Changes to a nanobody directed at a 3-keto-disaccharide hydrolase domain

The target was a 3-keto-disaccharide hydrolase domain-containing protein from the PVC group of bacteria, and the sequence used may represent one domain of it. The site consisted mainly of loops, together with a few strand residues. All structures were computed, and every statement about binding is a prediction from the modelled interface rather than a measurement.

Target sequence: MDDRKLLESGPRSKRLFTNFALHVEFLLPFKPEGRGQDRANSGVYLQDRYEVQVLDSFGLKGLNNECGAIYGKTAPSVNMCFPPLQWQTYDANFQAAQFNGDGKKIKNALVTLRHNGVIVLDRVEINGPTGGGKPESPAGGAIQLQGHGNPVFYRNIWIVPKD

Starting nanobody: QVQLQESGGGLEQPGGSLRLSCATSGVTFNILDMGWYRQAPGKQRELVATFFKGVRPKYADFVEGRFTISRDNAKNTVYLQMNGLRPEDTAVYYCHAKEATREAGGNIDYWGQGTQVTVSS

Predicted starting complex, target first:
């Protein structure tokens, strides 16, 4: 999946994934008049369920709605966001939530995220979908890049299944 | 400190319209979501509309295009335009904001006092 354009409802992978490694590169626009969530907002959805936030968070505290976060759930341990107009990387290792034979969740999804080479989420459990995410189930899910009216560019996207 | 105060509720006929207002103060860039919930008697409070990630309106399925969330930053006010009202829209409507944090599971919810919307049958 390779997308270098503005995304309103962004590209989704055709394959569904359970456990995987993901590499993605993104370029944030410079929005000097934007504030907070208006600064280059985008996101990477894991299985359409869990959003890793993409935002111009350069110089900010690294809150759970800023770049590198699991949106609304877990802040990055350190803010590794580069200034806008520089290519940045996410490298994620993801393990899907697990369910028993009765369909009850027995293990949360688990993510390790490197932002620009530095671990910012270390084996973080995700207890449910982020806002905008689809319900959890034993089924696999797509990788989706979400646009929110900002011209964030993506390149060099590759996904390695780890089943 | 975030404070939220709703107004604009009232009695309306089916098919009618109301515009709810939520005056806000203390709102910062640290808000995850801001919008509207409702609660009918004997039911759980449910999402109506929110500004997801501060920028994109998101609506519950039951809205079916009838309601529009908007805001006026100069007046620090969030609105819910409610058109095509139905008796099942009868509920107390609450303005809501959720604040971002660094602490896992530490998000803070702010609620207004609520404004009653009643749609006659």
């Amino acid at each position: 999946m390779d997308d270098r354009k503005l995304l309103e409802s962004g590209p989704r992978s055709k394959r569904l994934f359970t456990n995987f490694a993901l590499h993605v590169e993104f370029l944030l626009p410079f929005k000097p008049e934007g504030r907070g969530q208006d600064r280059a907002n985008s996101g990477v959805y894991l299985q359409d369920r869990y959003e890793v936030q993409v935002l111009d968070s350069f110089g900010l505290k690294g809150l759970n709605n800023e770049c590198g976060a699991i949106y609304g759930k877990t802040a990055p341990s350190v803010n590794m966001c580069f200034p806008p107009l520089q290519w940045q990387t996410y490298d994620a290792n993801f393990q899907a939530a697990q369910f028993n034979g009765d369909g009850k969740k027995i293990k949360n999804a688990l993510v390790t995220l490197r932002h620009n080479g530095v671990i910012v989420l270390d084996r973080v459990e995700i207890n449910g979908p982020t806002g905008g995410g689809k319900p959890e189930s034993p089924a696999g899910g797509a990788i989706q890049l979400q646009g929110h009216g900002n011209p964030v560019f993506y390149r060099n996207i590759w996904i390695v299944p780890k089943d | 400190q975030v404070q939220l105060q709703e107004s604009g509720g009232g009695l309306e006929q089916p098919g009618g319209s109301l515009r709810l207002s939520c005056a806000t103060s203390g709102v910062t860039f640290n808000i995850l979501d801001m919008g509207w919930y409702r609660q009918a008697p004997g039911k759980q409070r449910e999402l109506v509309a929110t500004f997801f990630k501060g920028v994109r309106p998101k609506y519950a399925d039951f809205v079916e295009g009838r309601f529009t969330i908007s805001r006026d930053n100069a007046k620090n006010t969030v609105y819910l335009q409610m058109n095509g009202l139905r008796p099942e829209d009868t509920a107390v409507y609450y303005c809501h904001a959720k604040e971002a944090t660094r602490e896992a599971g530490g998000n803070i919810d702010y609620w207004g006092q609520g404004t009653q919307v009643t749609v006659s049958s």

Residues are numbered sequentially along each chain, not by an antibody scheme. Each design was made from the best nanobody so far, called the parent.

The first design carried G105R in CDR3, where the glycine had only grazed target K73. Predicted binding was essentially unchanged, and the starting nanobody remained the parent. The arginine found no stable partner, suggesting that its charge lay outside the interface.

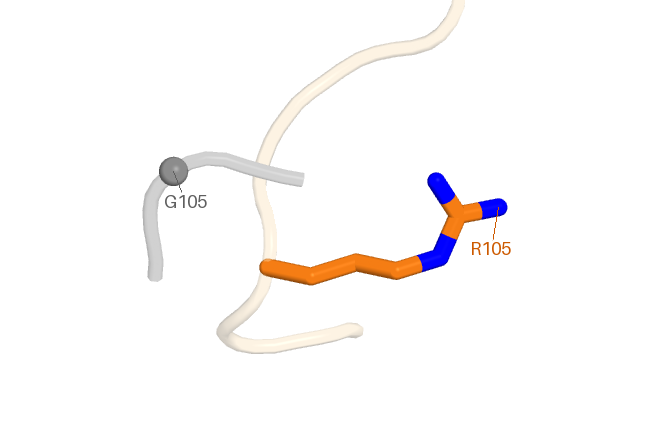
G105R with the old binder laid onto the new pose, the old side chain gray and the new one orange; target residues, blue in other close-ups, are too distant to be drawn. Each close-up shows one of several predicted models, with close polar atoms joined by dashes; the description keeps to bonds found in a majority of the models.

K58M replaced a CDR2 lysine that lightly touched target G131 and G132. The modelled interface improved, and this design became the parent. The methionine only brushed G132, while binder K53 lost its packing against target E51 but kept the salt bridge. These contacts did not explain the gain.

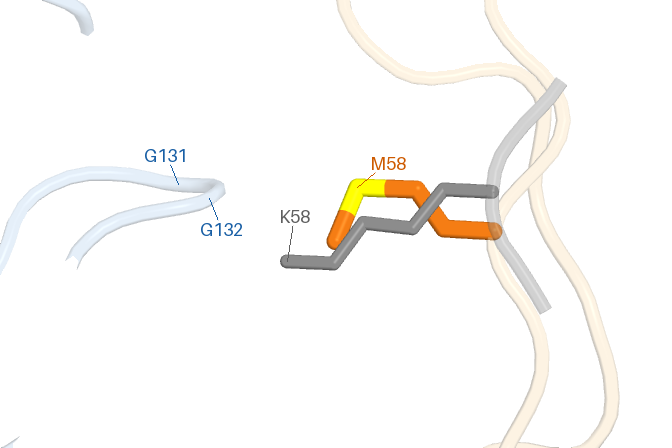
K58M beside target G131 and G132.

R102D reversed the charge of a CDR3 arginine that hydrogen-bonded to the backbone of target K61, G62, P76 and S77 and lay against L63 and A75. The change was predicted to be harmful and was dropped. The aspartate formed a salt bridge with K61 and still touched L63, but the backbone bonds were gone. Arginine can donate hydrogen bonds to several carbonyls at once, which the new ion pair probably could not make up for.

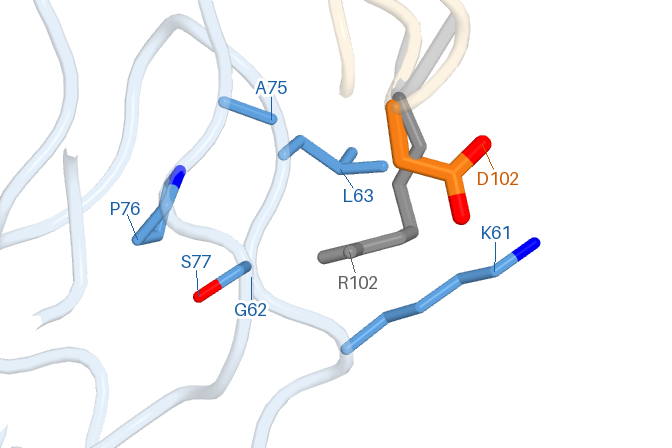
R102D with target K61, G62, L63, A75, P76 and S77.

R56T shortened a CDR2 residue that rested against target L7 and H148. It was predicted to be harmless but offered no advantage, so the parent stood. The threonine hydrogen-bonded to H148, and binder K53 gained contact with that histidine while losing a hydrogen bond to target Q146, apparently an even exchange.

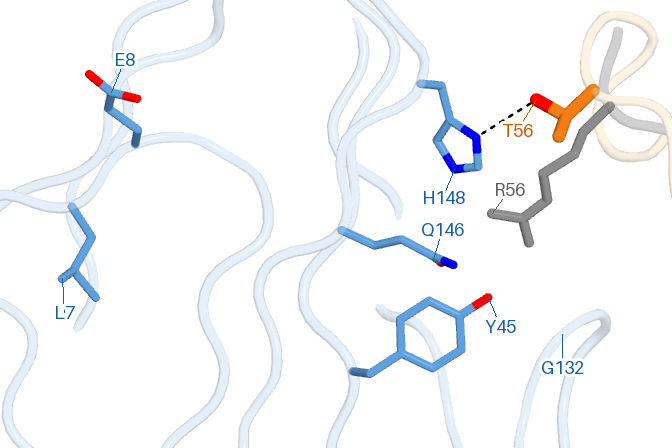
R56T with target L7, Q146 and H148 among its neighbours.

K53F/R56H changed the same arginine along with binder K53. That lysine had formed a salt bridge with target E51, hydrogen-bonded to N41, Q53, Q146 and the S42 backbone, and lain against N41 and Y71. The modelled interface deteriorated sharply, and the pair was discarded. The phenylalanine touched only target Q37, and the histidine had no lasting contact. Removing an ammonium group from its polar partners was the likeliest cause, although the changes were not separated.

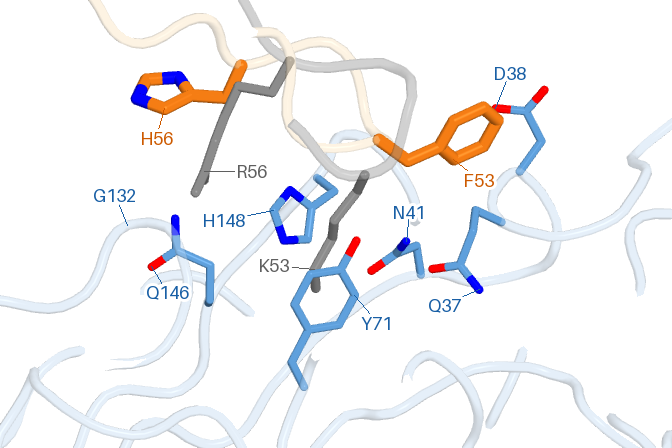
K53F/R56H with target Q37, N41, Y71, Q146 and H148.

T101N/N107L altered two CDR3 residues that both hydrogen-bonded to target N64, T101 through its main chain; N107 also bonded to the backbone of target G72. A large predicted loss followed, and the parent was retained. The nanobody could not be placed reliably on the target. Leucine cannot make asparagine's side-chain hydrogen bonds, and T101N may have reshaped the loop, so either could have been responsible.

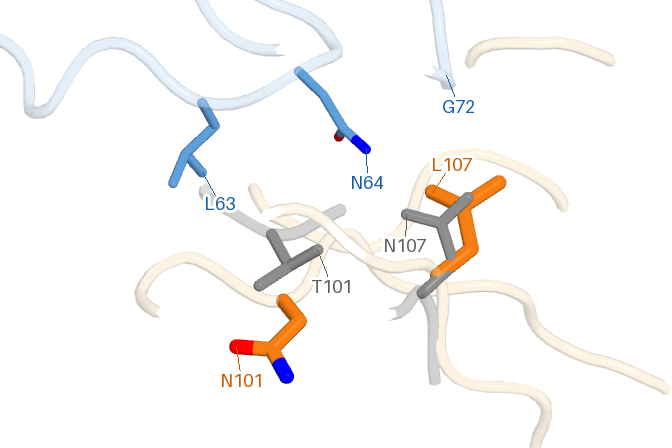
T101N/N107L laid onto the parent's pose, with target L63, N64 and G72.

In F52H/A104E, the original CDR2 phenylalanine had sat against target Y71 and G131, and the CDR3 alanine had just reached target K73. Predicted binding was weaker, and neither change was kept. The histidine preserved both contacts and added a hydrogen bond to the G131 backbone, whereas the glutamate engaged nothing consistently. Burying a more polar ring may have cost more than the bond returned, but A104E could also have contributed.

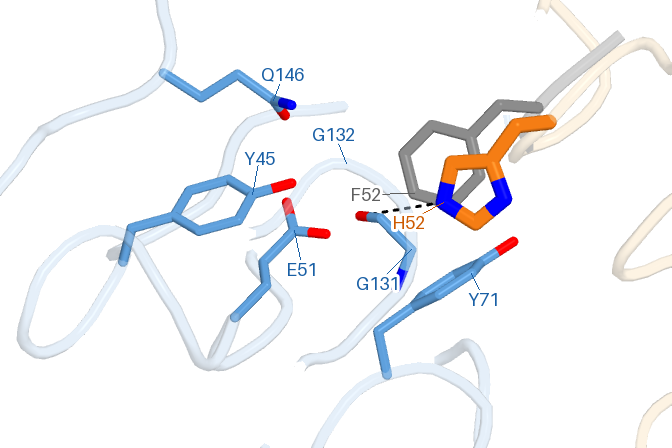
F52H with target Y45, E51, Y71 and G131.

K53T/M58D replaced the lysine paired with target E51 and the methionine that skimmed target G132. Predicted binding was much weaker, leaving the parent in place. The threonine touched target Y71 and made main-chain hydrogen bonds to N41 and Y71, but the salt bridge was absent. The aspartate had no stable partner, and binder F52 came away from Y71. This again suggested a need for lysine's reach and charge, without isolating it.

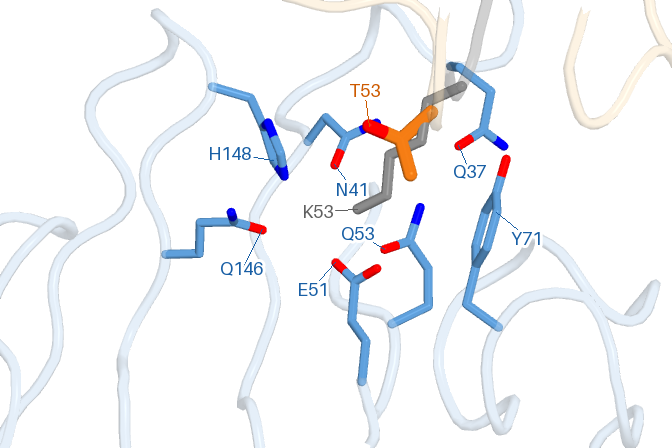
K53T with target N41, E51, Q53, Y71 and Q146.

I31M exchanged a CDR1 isoleucine in marginal contact with target Q37, N65 and Y71. The modelled interface was about as good as before, and the change was not adopted. Methionine made the same faint contacts, as might be expected of a similarly sized nonpolar residue.

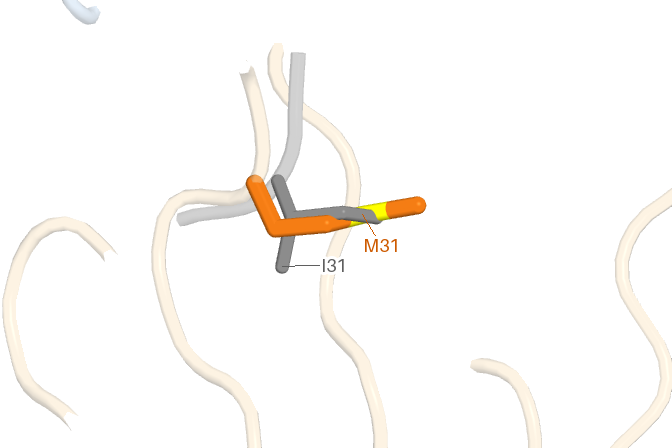
I31M, with no target residue near enough to be drawn.

V55L/R56T combined the earlier replacement of the arginine lying against target L7 and H148 with enlargement of a CDR2 valine that had no consistent target contact. The result was a predicted gain, and both changes entered the parent. The leucine packed against target Q37, D38 and N41. Target H148 now hydrogen-bonded to binder T56 and K53 and touched F52, while K53 released target Q146. Since R56T alone had been neutral, the longer reach of leucine probably supplied the benefit, perhaps in concert with the threonine.

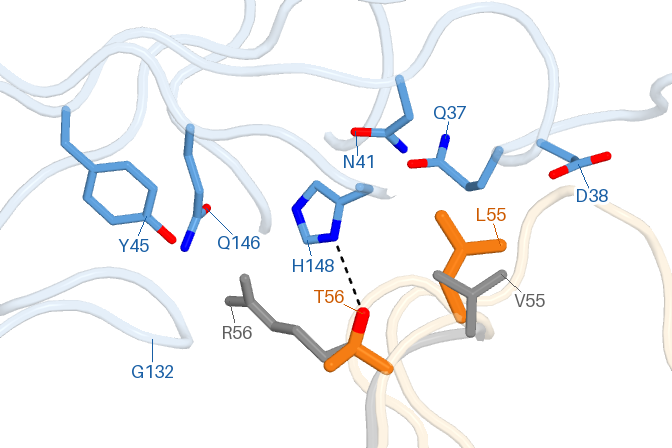
V55L/R56T with target Q37, D38, N41 and H148.

I31S put a small polar residue in place of the isoleucine bordering target Q37, N65 and Y71. The modelled interface deteriorated, so isoleucine stayed. Serine kept only a slight contact with N65. Binder N30 gained a main-chain bond to N65, but binder K53 lost its bond to target H148 and M58 its contact with target G132. Bulk at position 31 may therefore help to seat CDR2.

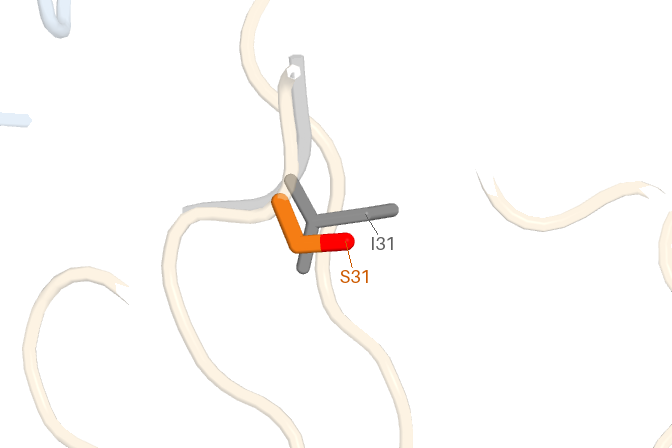
I31S, with no target residue within drawing distance.

T56L/A100L placed leucines where the CDR2 threonine had hydrogen-bonded to target H148 and a CDR3 alanine had nestled against target N65. The pair was predicted to be very harmful and was set aside. No dependable binding arrangement emerged. Loss of the threonine hydroxyl and crowding at position 100 were both plausible causes.

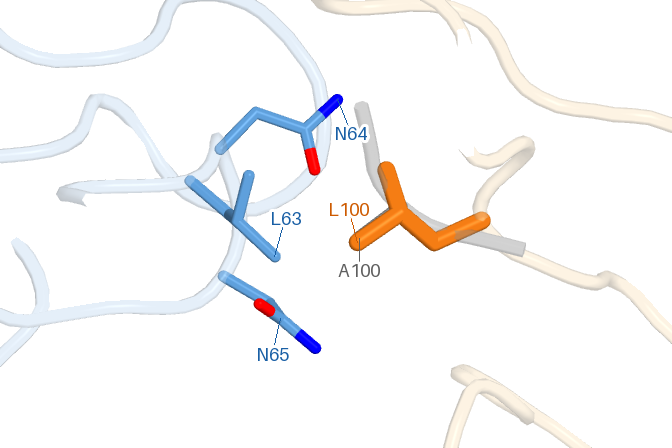
A100L with target L63, N64 and N65.

I31Q/L32G changed the loosely engaged I31 together with binder L32, which packed against target N65, Y71 and G72 and made a main-chain bond to Y71. Predicted binding held about level, and the parent was unchanged. Glycine scarcely reached Y71, but the glutamine hydrogen-bonded to the backbone of target R35 and Q37, touched G36 and bonded through its main chain to N65. Binder D33 also gained a bond to Y71. The new polar contacts seemed to offset the lost packing.

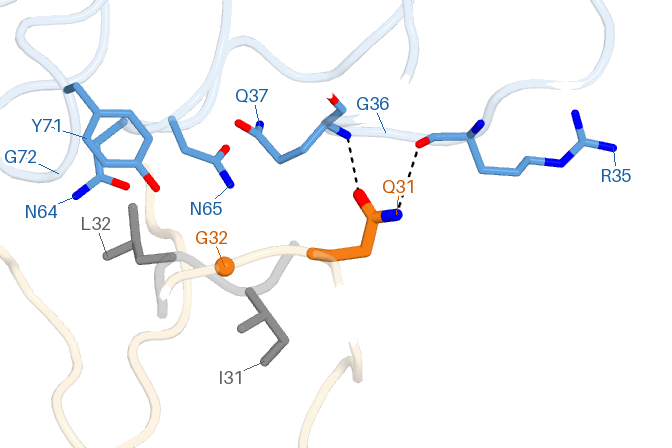
I31Q/L32G with target R35, G36, Q37, N65, Y71 and G72.

A100L alone enlarged the alanine next to target N65. The predicted loss was large, and alanine was retained. Again the nanobody could not be positioned with confidence. This change was thus sufficient to account for the T56L/A100L result, probably because leucine did not fit where CDR3 ran close to the target loop.

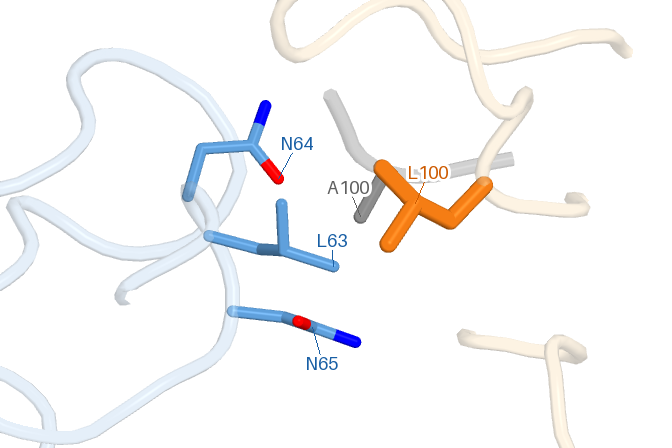
The single change A100L beside target L63, N64 and N65.

I31R introduced a long, charged side chain where isoleucine had brushed target Q37, N65 and Y71. Predicted binding weakened, and the change was not carried forward. The arginine only grazed N65, and binder T56 lost its hydrogen bond to target H148. Taken with the serine, methionine and glutamine designs, this suggested a preference for a medium-sized, uncharged residue.

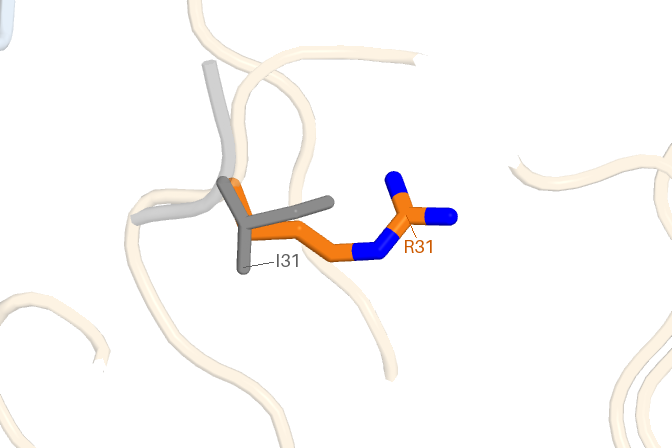
I31R, with no target residue close enough to appear.

N30S shortened a CDR1 asparagine that made glancing contact with target L63 and N65 in the parent. The change was predicted to be helpful and was kept. The serine hydrogen-bonded to N65, its short side chain presumably being better placed for this than the amide.

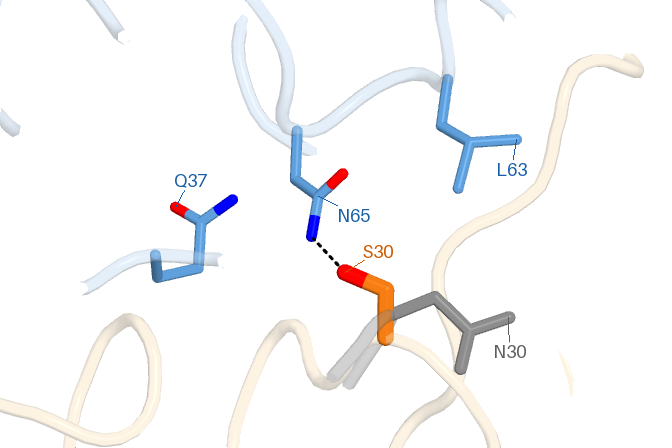
N30S with target Q37, L63 and N65.

The best design overall carried N30S/V55L/R56T/K58M. Its predicted binding was much stronger than that of the starting nanobody, and its interface was modelled with moderate confidence.

Final nanobody: QVQLQESGGGLEQPGGSLRLSCATSGVTFSILDMGWYRQAPGKQRELVATFFKGLTPMYADFVEGRFTISRDNAKNTVYLQMNGLRPEDTAVYYCHAKEATREAGGNIDYWGQGTQVTVSS

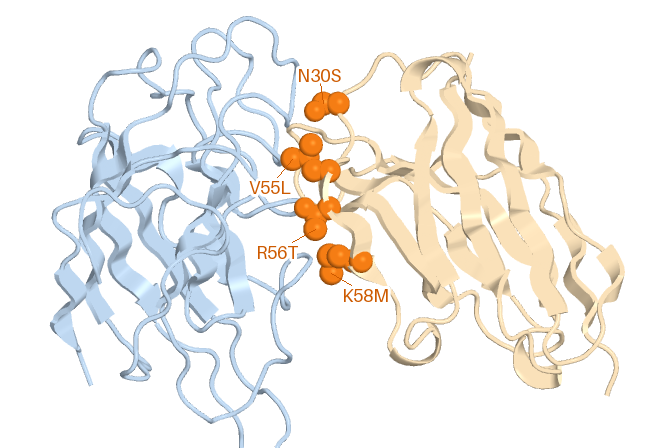
The whole final complex, with the target pale blue, the binder pale orange and the side chains changed by N30S/V55L/R56T/K58M as orange spheres.

For this target, the predictions favored a binder with two basic anchors: K53 reaching target E51 and its polar neighbours, and R102 bonding to the backbone of target K61, G62 and P76. In CDR2 they favored phenylalanine at 52 against target Y71, leucine at 55 against target Q37, D38 and N41, and methionine over lysine at 58, with threonine at 56 an acceptable partner for target H148. Around target N64 and N65, the preferred binder had a small hydroxyl residue at 30, alanine at 100 and the hydrogen-bonding pair T101 and N107. Binder L32 supplied packing whose removal was tolerated alongside I31Q. The predictions argued against bulk at 100, an acid at 102 and a small or positively charged residue at 31 and, on the evidence of paired changes only, against replacing F52, K53, T101 or N107.